# Reading a minibinder's interface with an HTH-type regulator

The starting design is a helical minibinder of 78 residues that lays its first two helices against an HTH-type transcriptional regulator from Bacteroidota, possibly a single domain of that protein.

Target sequence: MFSKSCEYGLRAAIFIAQQSLLENKSGVKMVAEKIGSPEAFTGKILKDLSKERIIKSVKGPYGGFYIEKEAMKKTTLLDIVRAIDGDKIYKGCALGLEKCSEKKPCPLHNQFVEVREHIRKMLRENTLLSMTDKQTLFFLKI

Starting binder: HSGIQVFLLLRMIDILFRVADEREDEEFGREMPEFIRFLIESFKSGNIDRAIRAFYDFMKKYNVSEEDAEEVERLLSQ

The predicted pose of the binder on its target:
């Protein structure tokens, strides 16, 4: 369902948000280490998030990536998923086969559409800030 | 409501979709939408332990790999 980029993008944004609440900026190496992703792959993810204005960066030896607290209140998990994967989460059926297409809809097609919509709603209803609150173990699970 | 609970639920759902893509099992595909709805409702009502146990049993019923089962066990050890 989620691409590898999207999984790591969610982890990265949440980690950067938590660090930003501590007034810390995060470099690519630190983020890659924390989310368990190769540095080059992480750099691409952070570039995509920055391009979509999910995260900000400051250059220099004490620079790095950060998120302003007001932005954390407005940014949803759905915004992050769209920034990385676009509309891929809404496409296709669970089986990924043509039998669930518009040409050959199956009884399961509508049920999977409903499931994807529930997931979309859950992603839309959770802000980046809500994912940082009271979550000391979050970084150790994924 | 908790961020940890939301992430756990999303992880469970992602595992189910991955298994569905890998197996192309018709019975699994038929049961998965209702099971996901059950998981979502269980999390909303606060029955997290029930959801985790049911997830483990669902994975076991379809002989999902030991690596995926161990991941669920790690989540249960929180």
């Amino acid at each position: 369902m989620f691409s590898k980029s999207c999984e790591y993008g969610l982890r990265a944004a949440i980690f950067i948000a938590q660090q930003s609440l501590l007034e810390n900026k995060s470099g690519v190496k630190m983020v890659a280490e924390k989310i368990g992703s190769p540095e080059a792959f992480t750099g691409k993810i952070l570039k995509d998030l920055s391009k979509e204005r999910i995260i900000k960066s400051v250059k220099g030896p004490y620079g790095g990536f950060y998120i302003e607290k007001e932005a954390m209140k407005k940014t949803t998990l759905l915004d992050i998923v769209r920034a990385i994967d676009g509309d891929k989460i809404y496409k296709g059926c669970a089986l990924g086969l043509e039998k669930c297409s518009e040409k050959k809809p199956c009884p399961l097609h509508n049920q999977f559409v409903e499931v994807r919509e529930h997931i979309r709603k859950m992603l839309r209803e959770n802000t980046l800030l809500s994912m940082t609150d009271k979550q000391t173990l979050f970084f150790l699970k994924i | 409501h908790s961020g940890i609970q939301v992430f756990l639920l999303l992880r469970m759902i992602d595992i189910l979709f991955r298994v569905a893509d890998e197996r192309e099992d018709e019975e699994f595909g038929r049961e998965m939408p209702e099971f996901i709805r059950f998981l979502i409702e269980s999390f909303k009502s606060g029955n997290i332990d029930r959801a985790i146990r049911a997830f483990y049993d669902f994975m076991k019923k379809y002989n999902v790999s030991e690596e995926d089962a161990e991941e669920v066990e790690r989540l249960l050890s929180q």

On helix 1, binder V6, F7, L9, L10, I13 and F17 follow a largely nonpolar strip running from target M131 past M122 and I119 to F112, while binder R11 forms a salt bridge with target E7. Helix 2 sets binder R30, M32, P33 and I36 against the target stretch from L108 to V115.

All structures and outcomes here come from computation, not from measurement. Each round mutates the incumbent, the best design so far, and is judged against it. Mutations always refer to the binder.

## The contact faces of helices 1 and 2

Round 1. Do F17L and R30E leave the binder's affinity intact?

Prediction: Yes, it is about the same, and the starting design stays. F17 rests on target M1, F112 and V115, whereas the smaller leucine only grazes target M1 and L95. E30 gives up the arginine's contact with target L108. The binder shifts, and new contacts, including binder I40 on target H118, may offset these losses.

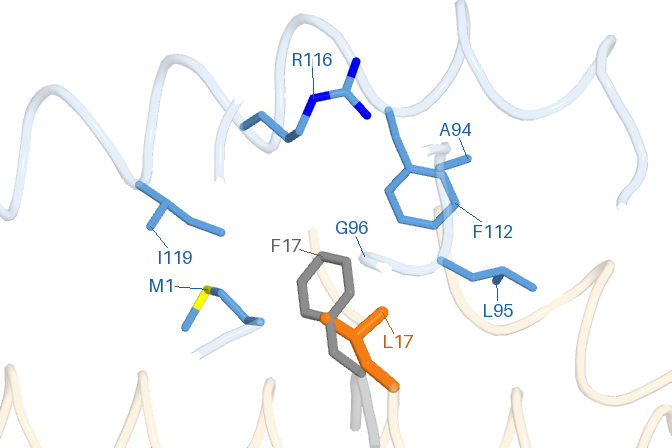
F17L near target M1, L95 and F112, with the old side chain gray, the new one orange and target residues blue. Dashes in these pictures mark polar contacts in a single prediction; some don't hold up in repeat predictions, and the text doesn't count them.

Round 2. Do P33E and I36Q damage the interface?

Prediction: Yes, binding likely suffers. P33 lies against target Q111 and F112, and I36 against target V115. The variant has no reliable docked position, plausibly because polar groups shed water on this greasy patch without finding partners.

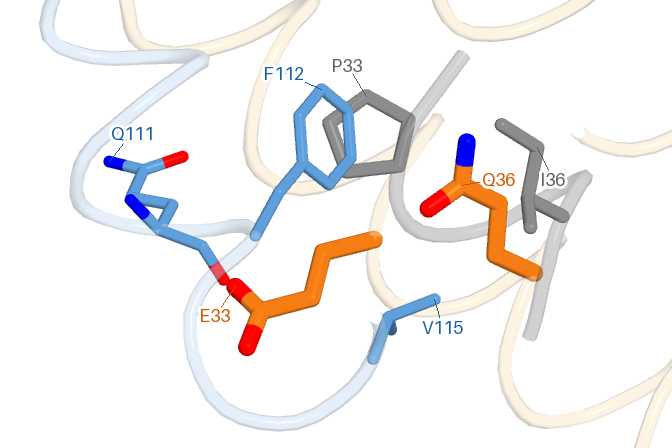
P33E and I36Q beside target Q111, F112 and V115.

Round 3. Is binding compromised by V6R and P33L?

Prediction: No, it holds without improving, so neither is kept. L33 adds target L108 and V115 to the proline's contacts. R6, however, only brushes target M122 and N126, where valine sits against target N126 and M131. Gain and loss may cancel.

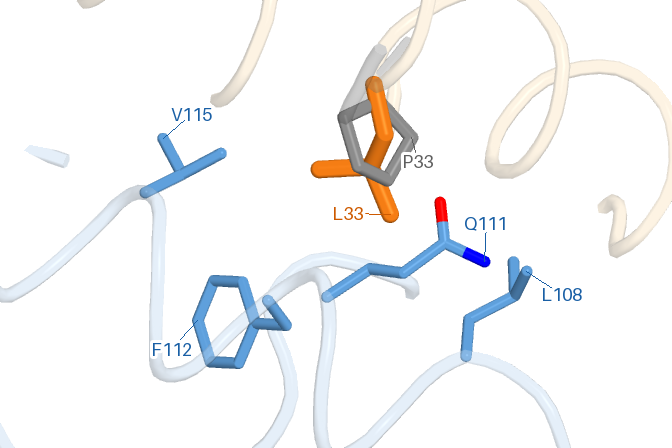
P33L with target L108, Q111, F112 and V115.

Round 4. How does binding shift, if at all, with G3K and P33T?

Prediction: It shifts downward, and no dependable pose emerges. G3 lies close to target S130 and M131, where lysine may lack room. Threonine brings a hydroxyl toward target F112. Either could be responsible.

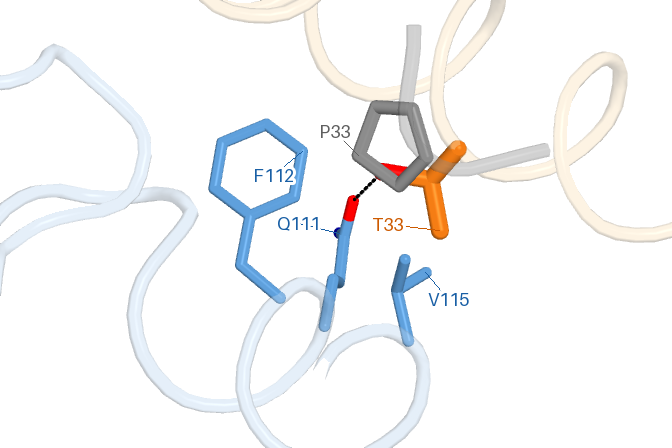
P33T beside target Q111, F112 and V115.

Round 5. Are V6P and A20V favourable for binding?

Prediction: No, unfavourable, with the binder's placement left uncertain. Proline lacks the backbone NH used in helical hydrogen bonding and may distort helix 1 where V6 meets target M131. Valine also adds bulk at A20, which skims target A94.

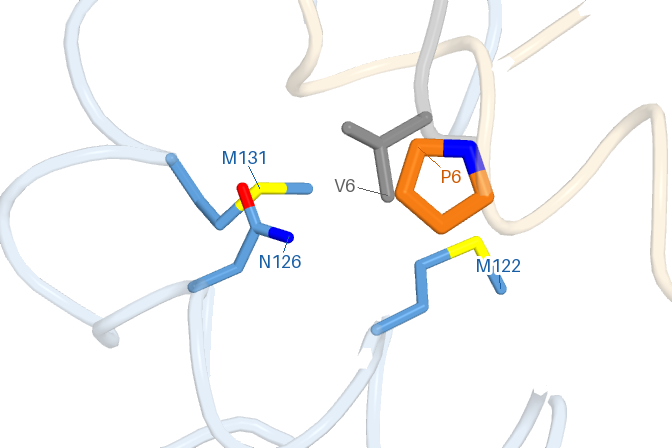
V6P near target M122, N126 and M131.

Round 6. Does affinity survive F7D and D14H?

Prediction: No, it drops, and the model cannot settle on a pose. Aspartate puts a charge where F7 covers target M131, a likely penalty. Histidine replaces a residue that hydrogen-bonds to the backbone of target F2 but sits near the like-charged target E7, so its effect is unclear.

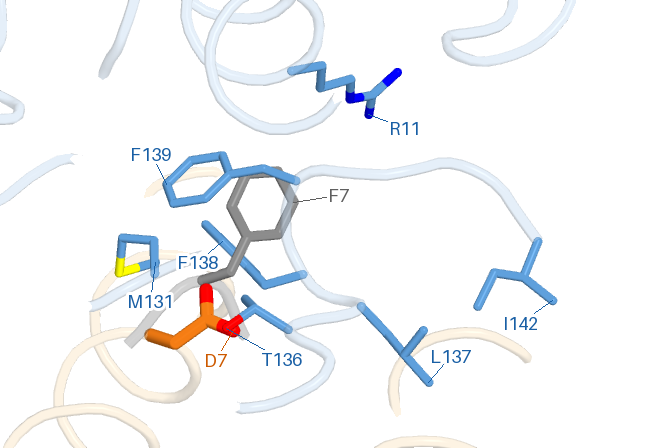
F7D among target R11, M131 and F139.

Round 7. Would G3E and I36K harm the interface?

Prediction: Yes, binding likely weakens, with no convincing placement. Glutamate may crowd the approach to target S130 and M131, and lysine replaces a nonpolar partner for target V115 with a charged one.

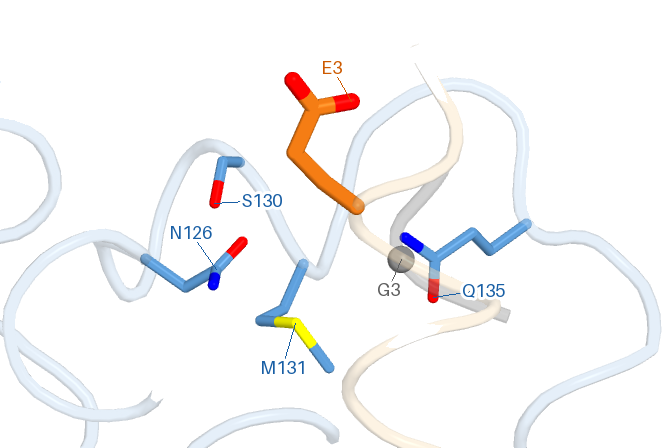
G3E, laid onto the earlier design's pose, near target S130, M131 and Q135.

Round 8. Do M32L and I36V compromise binding?

Prediction: No, it stays level, and the incumbent remains. L32 still meets target F112, and V36 still meets target V115. These modest nonpolar swaps seem to preserve the patch without adding to it.

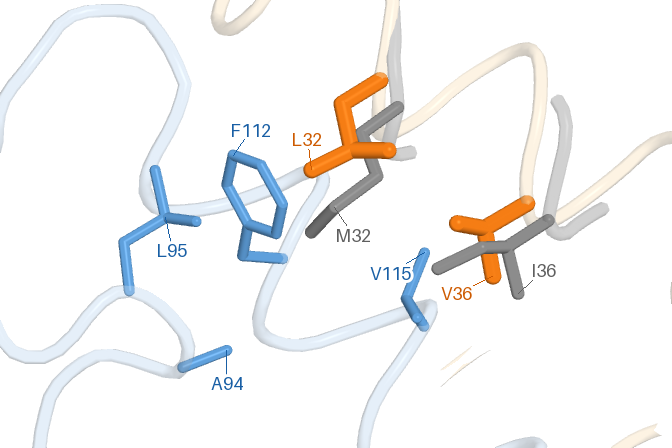
M32L and I36V by target F112 and V115.

Round 9. Which way, if any, does binding move with G3H and F7Y?

Prediction: Downward, and the pose becomes uncertain. Tyrosine adds a hydroxyl to the ring lying on target M131, while histidine fills the space glycine leaves open. Every G3 replacement so far accompanies a loss, though none is tested alone.

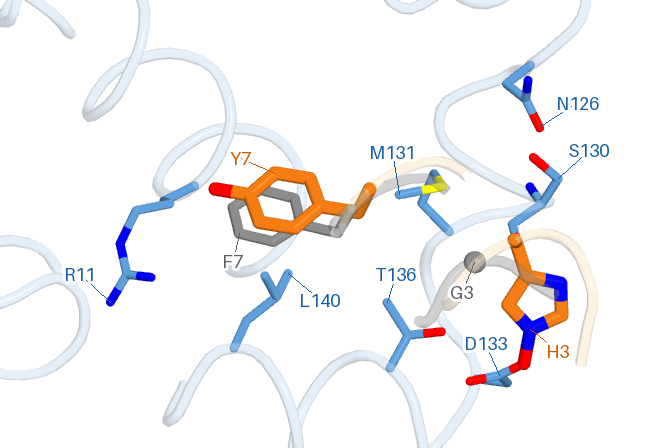
F7Y and G3H near target R11, M131, D133 and T136.

## Around the target's C-terminal tail

Round 10. Are F7L and R37L helpful changes?

Prediction: Yes, favourable, and this variant becomes the incumbent. L7 keeps target M131 and adds target F139. R37 has no lasting contact, but L37 lies against target E114, V115 and H118. The pose shifts, and broader nonpolar coverage probably helps, although the two mutations cannot be credited separately.

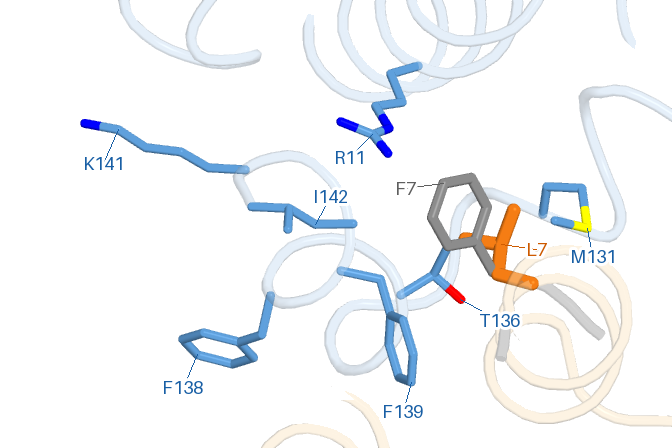
F7L with target M131, T136 and F139.

Round 11. Do R18N and L75I leave affinity intact?

Prediction: Yes, it is essentially unchanged, and neither is adopted. N18 glances off target M1, where arginine has no stable contact. On helix 4, I75 loses the leucine's contact with target F139, suggesting that this contact is dispensable.

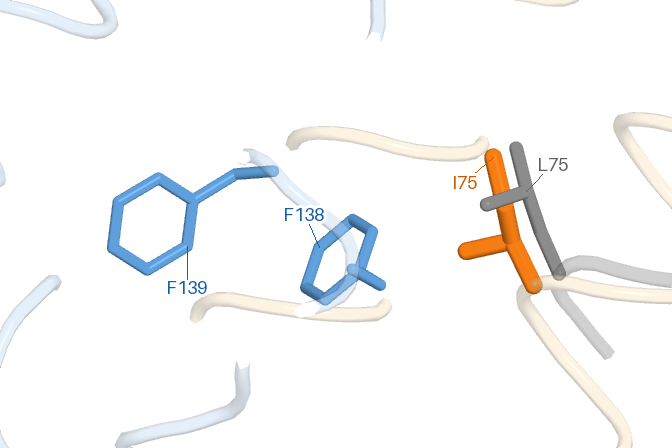
L75I near target F138 and F139.

Round 12. Do V6R, I13L, F17Q and L75I together damage the interface?

Prediction: Yes, binding likely suffers badly, and no trustworthy pose remains. In the incumbent, V6 touches target M122, I13 meets target M1 and I119, L75 meets target F139, and F17 nestles among target M1, L95, F112 and V115. V6R and L75I have each appeared in neutral pairs, so suspicion falls on polar glutamine in that oily cluster, the reshaped residue 13, or accumulated losses.

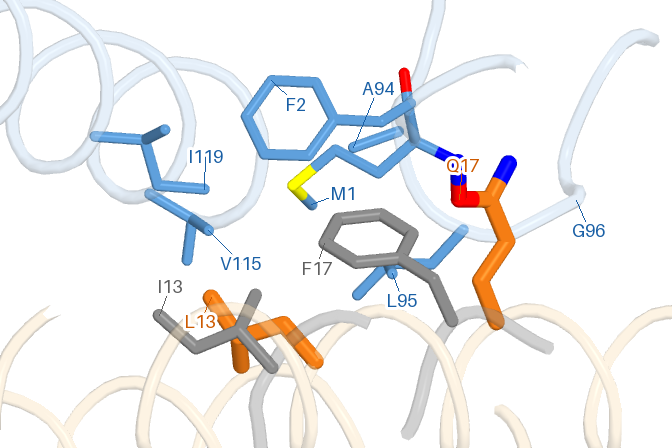
F17Q and I13L among target M1, L95, V115 and I119.

Round 13. Is binding compromised by L8V and I36F?

Prediction: Yes, it is weaker. The shorter V8 loses the leucine's contact with target F139. F36 reaches target F112 as well as V115, but binder F17 loses target V115, so the new ring may be crowding its neighbour.

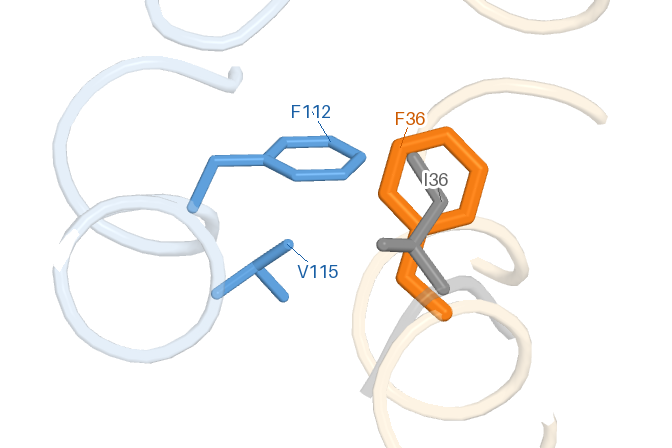
I36F against target F112 and V115.

Round 14. How does binding respond to L8M and L75V?

Prediction: It shifts upward, and both mutations carry forward. M8 touches target F139 more faintly than leucine does, V75 keeps its position's contact with that ring, and binder Q78 joins in. These small changes do not clearly explain the gain.

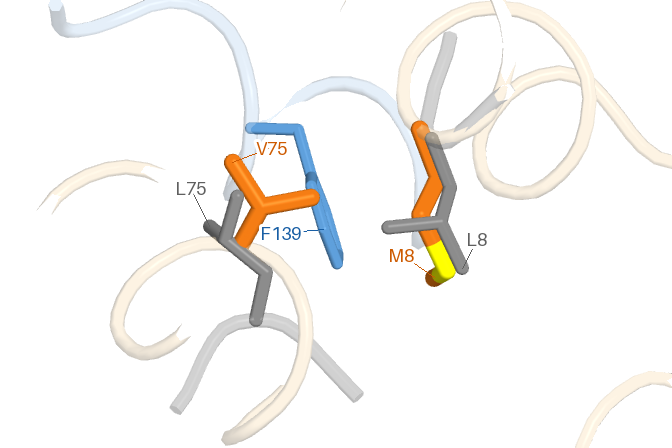
L75V and L8M around target F139.

## The charged patch at the target's N-terminus

Round 15. Are D14R and G29A favourable for binding?

Prediction: Yes, and they join the incumbent. D14 hydrogen-bonds to the backbone of target M1 and F2 but lies near the negative target E7. R14 trades those bonds for a salt bridge with target E7 and lies along target F2 and K4. A29 rests on target L95, which glycine only skims. Both relieved repulsion and firmer packing may contribute.

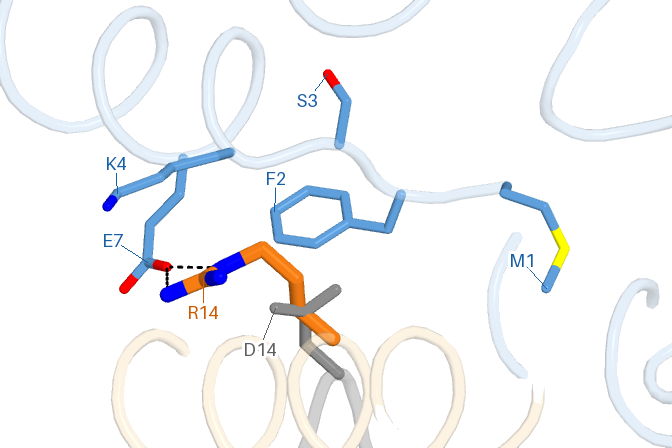
D14R with target F2, K4 and E7.

Round 16. Does affinity hold up under R11Q and R14S?

Prediction: Yes, it is about equal, so the arginines stay. Both salt bridges to target E7 vanish, but S14 hydrogen-bonds to that glutamate. Q11 hydrogen-bonds to target R11, replacing a like-charge encounter. Avoiding repulsion here may matter more than forming salt bridges.

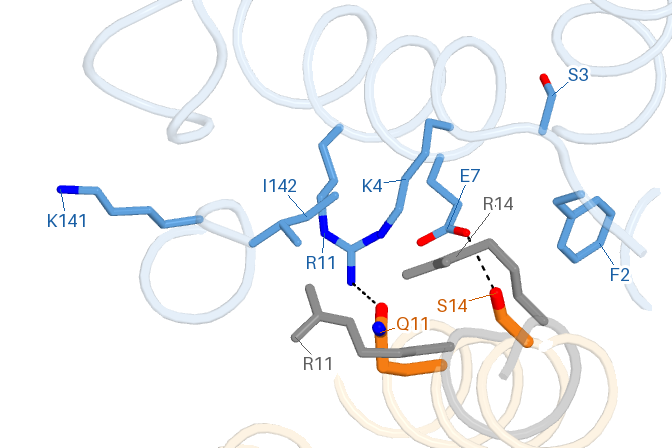
R14S and R11Q near target K4, E7 and R11.

## The start of helix 1 and the hydrophobic patch

Round 17. Do I4V and L9M harm the interface?

Prediction: No, binding likely holds, and the incumbent is unchanged. Like isoleucine, V4 touches target Q135, T136 and F139 and makes a backbone hydrogen bond to target T136. M9 takes over the leucine's contact with target M122.

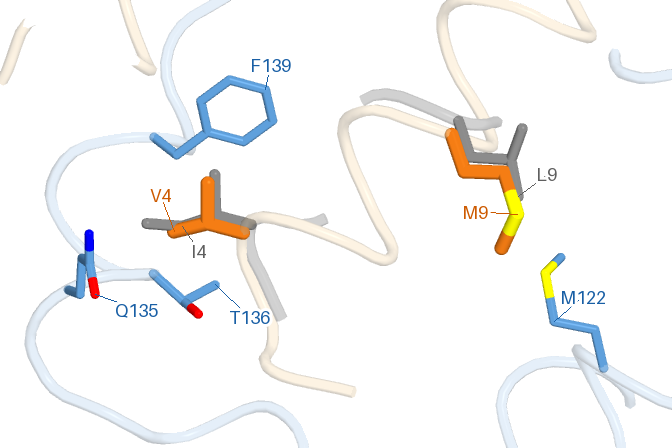
I4V and L9M with target M122, Q135, T136 and F139.

Round 18. Do I4S and D21L compromise binding?

Prediction: No, it is intact but no better, so neither is retained. S4 loses packing on target Q135 and T136 yet keeps target F139 and the backbone hydrogen bond, which needs no particular side chain. L21 only brushes target L95, G96 and L97, much as aspartate brushes target A94.

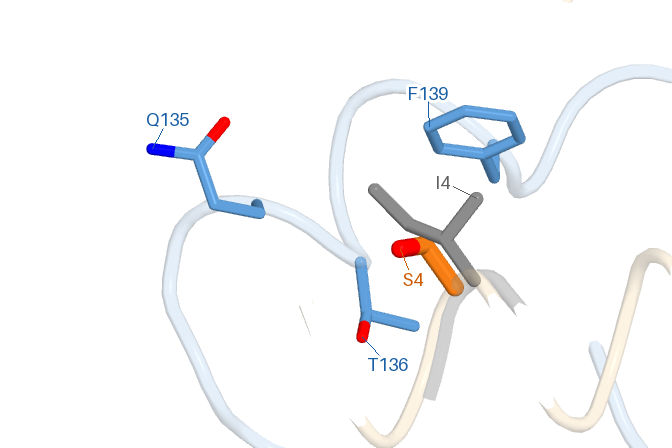
I4S beside target Q135, T136 and F139.

Round 19. How does binding shift, if at all, with I4K, P33L, A51G and I52K?

Prediction: It shifts upward, and all four are kept. K4 preserves the backbone bond to target T136 and the contacts with target Q135 and F139. L33 adds target L95 and V115 to the proline's contacts, and binder E26 gains target L97 and L108, though binder M32 leaves target F112. Positions 51 and 52, on helix 3, have no persistent target contact before or after. L33 is a plausible contributor, but it is not isolated, and its pairing in round 3 is neutral.

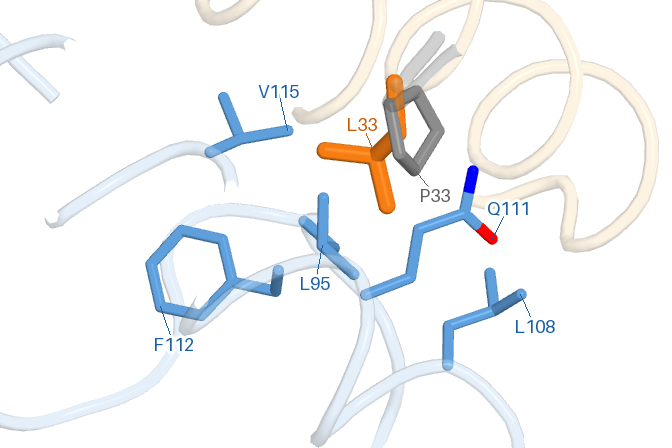
P33L among target L95, Q111, F112 and V115.

## What this target wants

The round 19 variant is the best overall, with a confidently modelled interface and much better predicted binding than the start. It carries I4K, F7L, L8M, D14R, G29A, P33L, R37L, A51G, I52K and L75V.

Final binder: HSGKQVLMLLRMIRILFRVADEREDEEFAREMLEFILFLIESFKSGNIDRGKRAFYDFMKKYNVSEEDAEEVERVLSQ

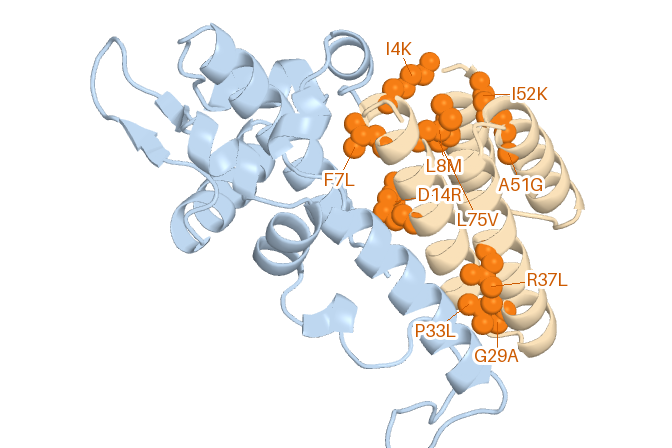
The final complex, with the target pale blue, the binder pale orange and side chains that differ from the start as orange spheres.

The predictions favour a continuous nonpolar face. On helix 1, binder L7, L9, L10, I13 and F17 cover the strip from target M131 through M122 and I119 to F112. On helix 2, they favour alanine at 29, leucine at 33 and 37, and a medium aliphatic residue at 36, together covering target L95, F112, V115 and H118.

Binder position 14 is best given arginine or a small hydrogen-bonding residue for target E7, and position 11 accepts arginine or glutamine. Position 4 tolerates varied side chains, apparently because its backbone bonds to target T136. Glycine is the safest choice at 3, where the final binder's backbone bonds to target D133 and T136.

Since the mutations come in groups, the warnings are inferences. The predictions argue against a side chain at binder position 3, proline at 6, polar groups at 7, 17, 33 or 36, and an aromatic ring at 36 combined with a shorter residue at 8.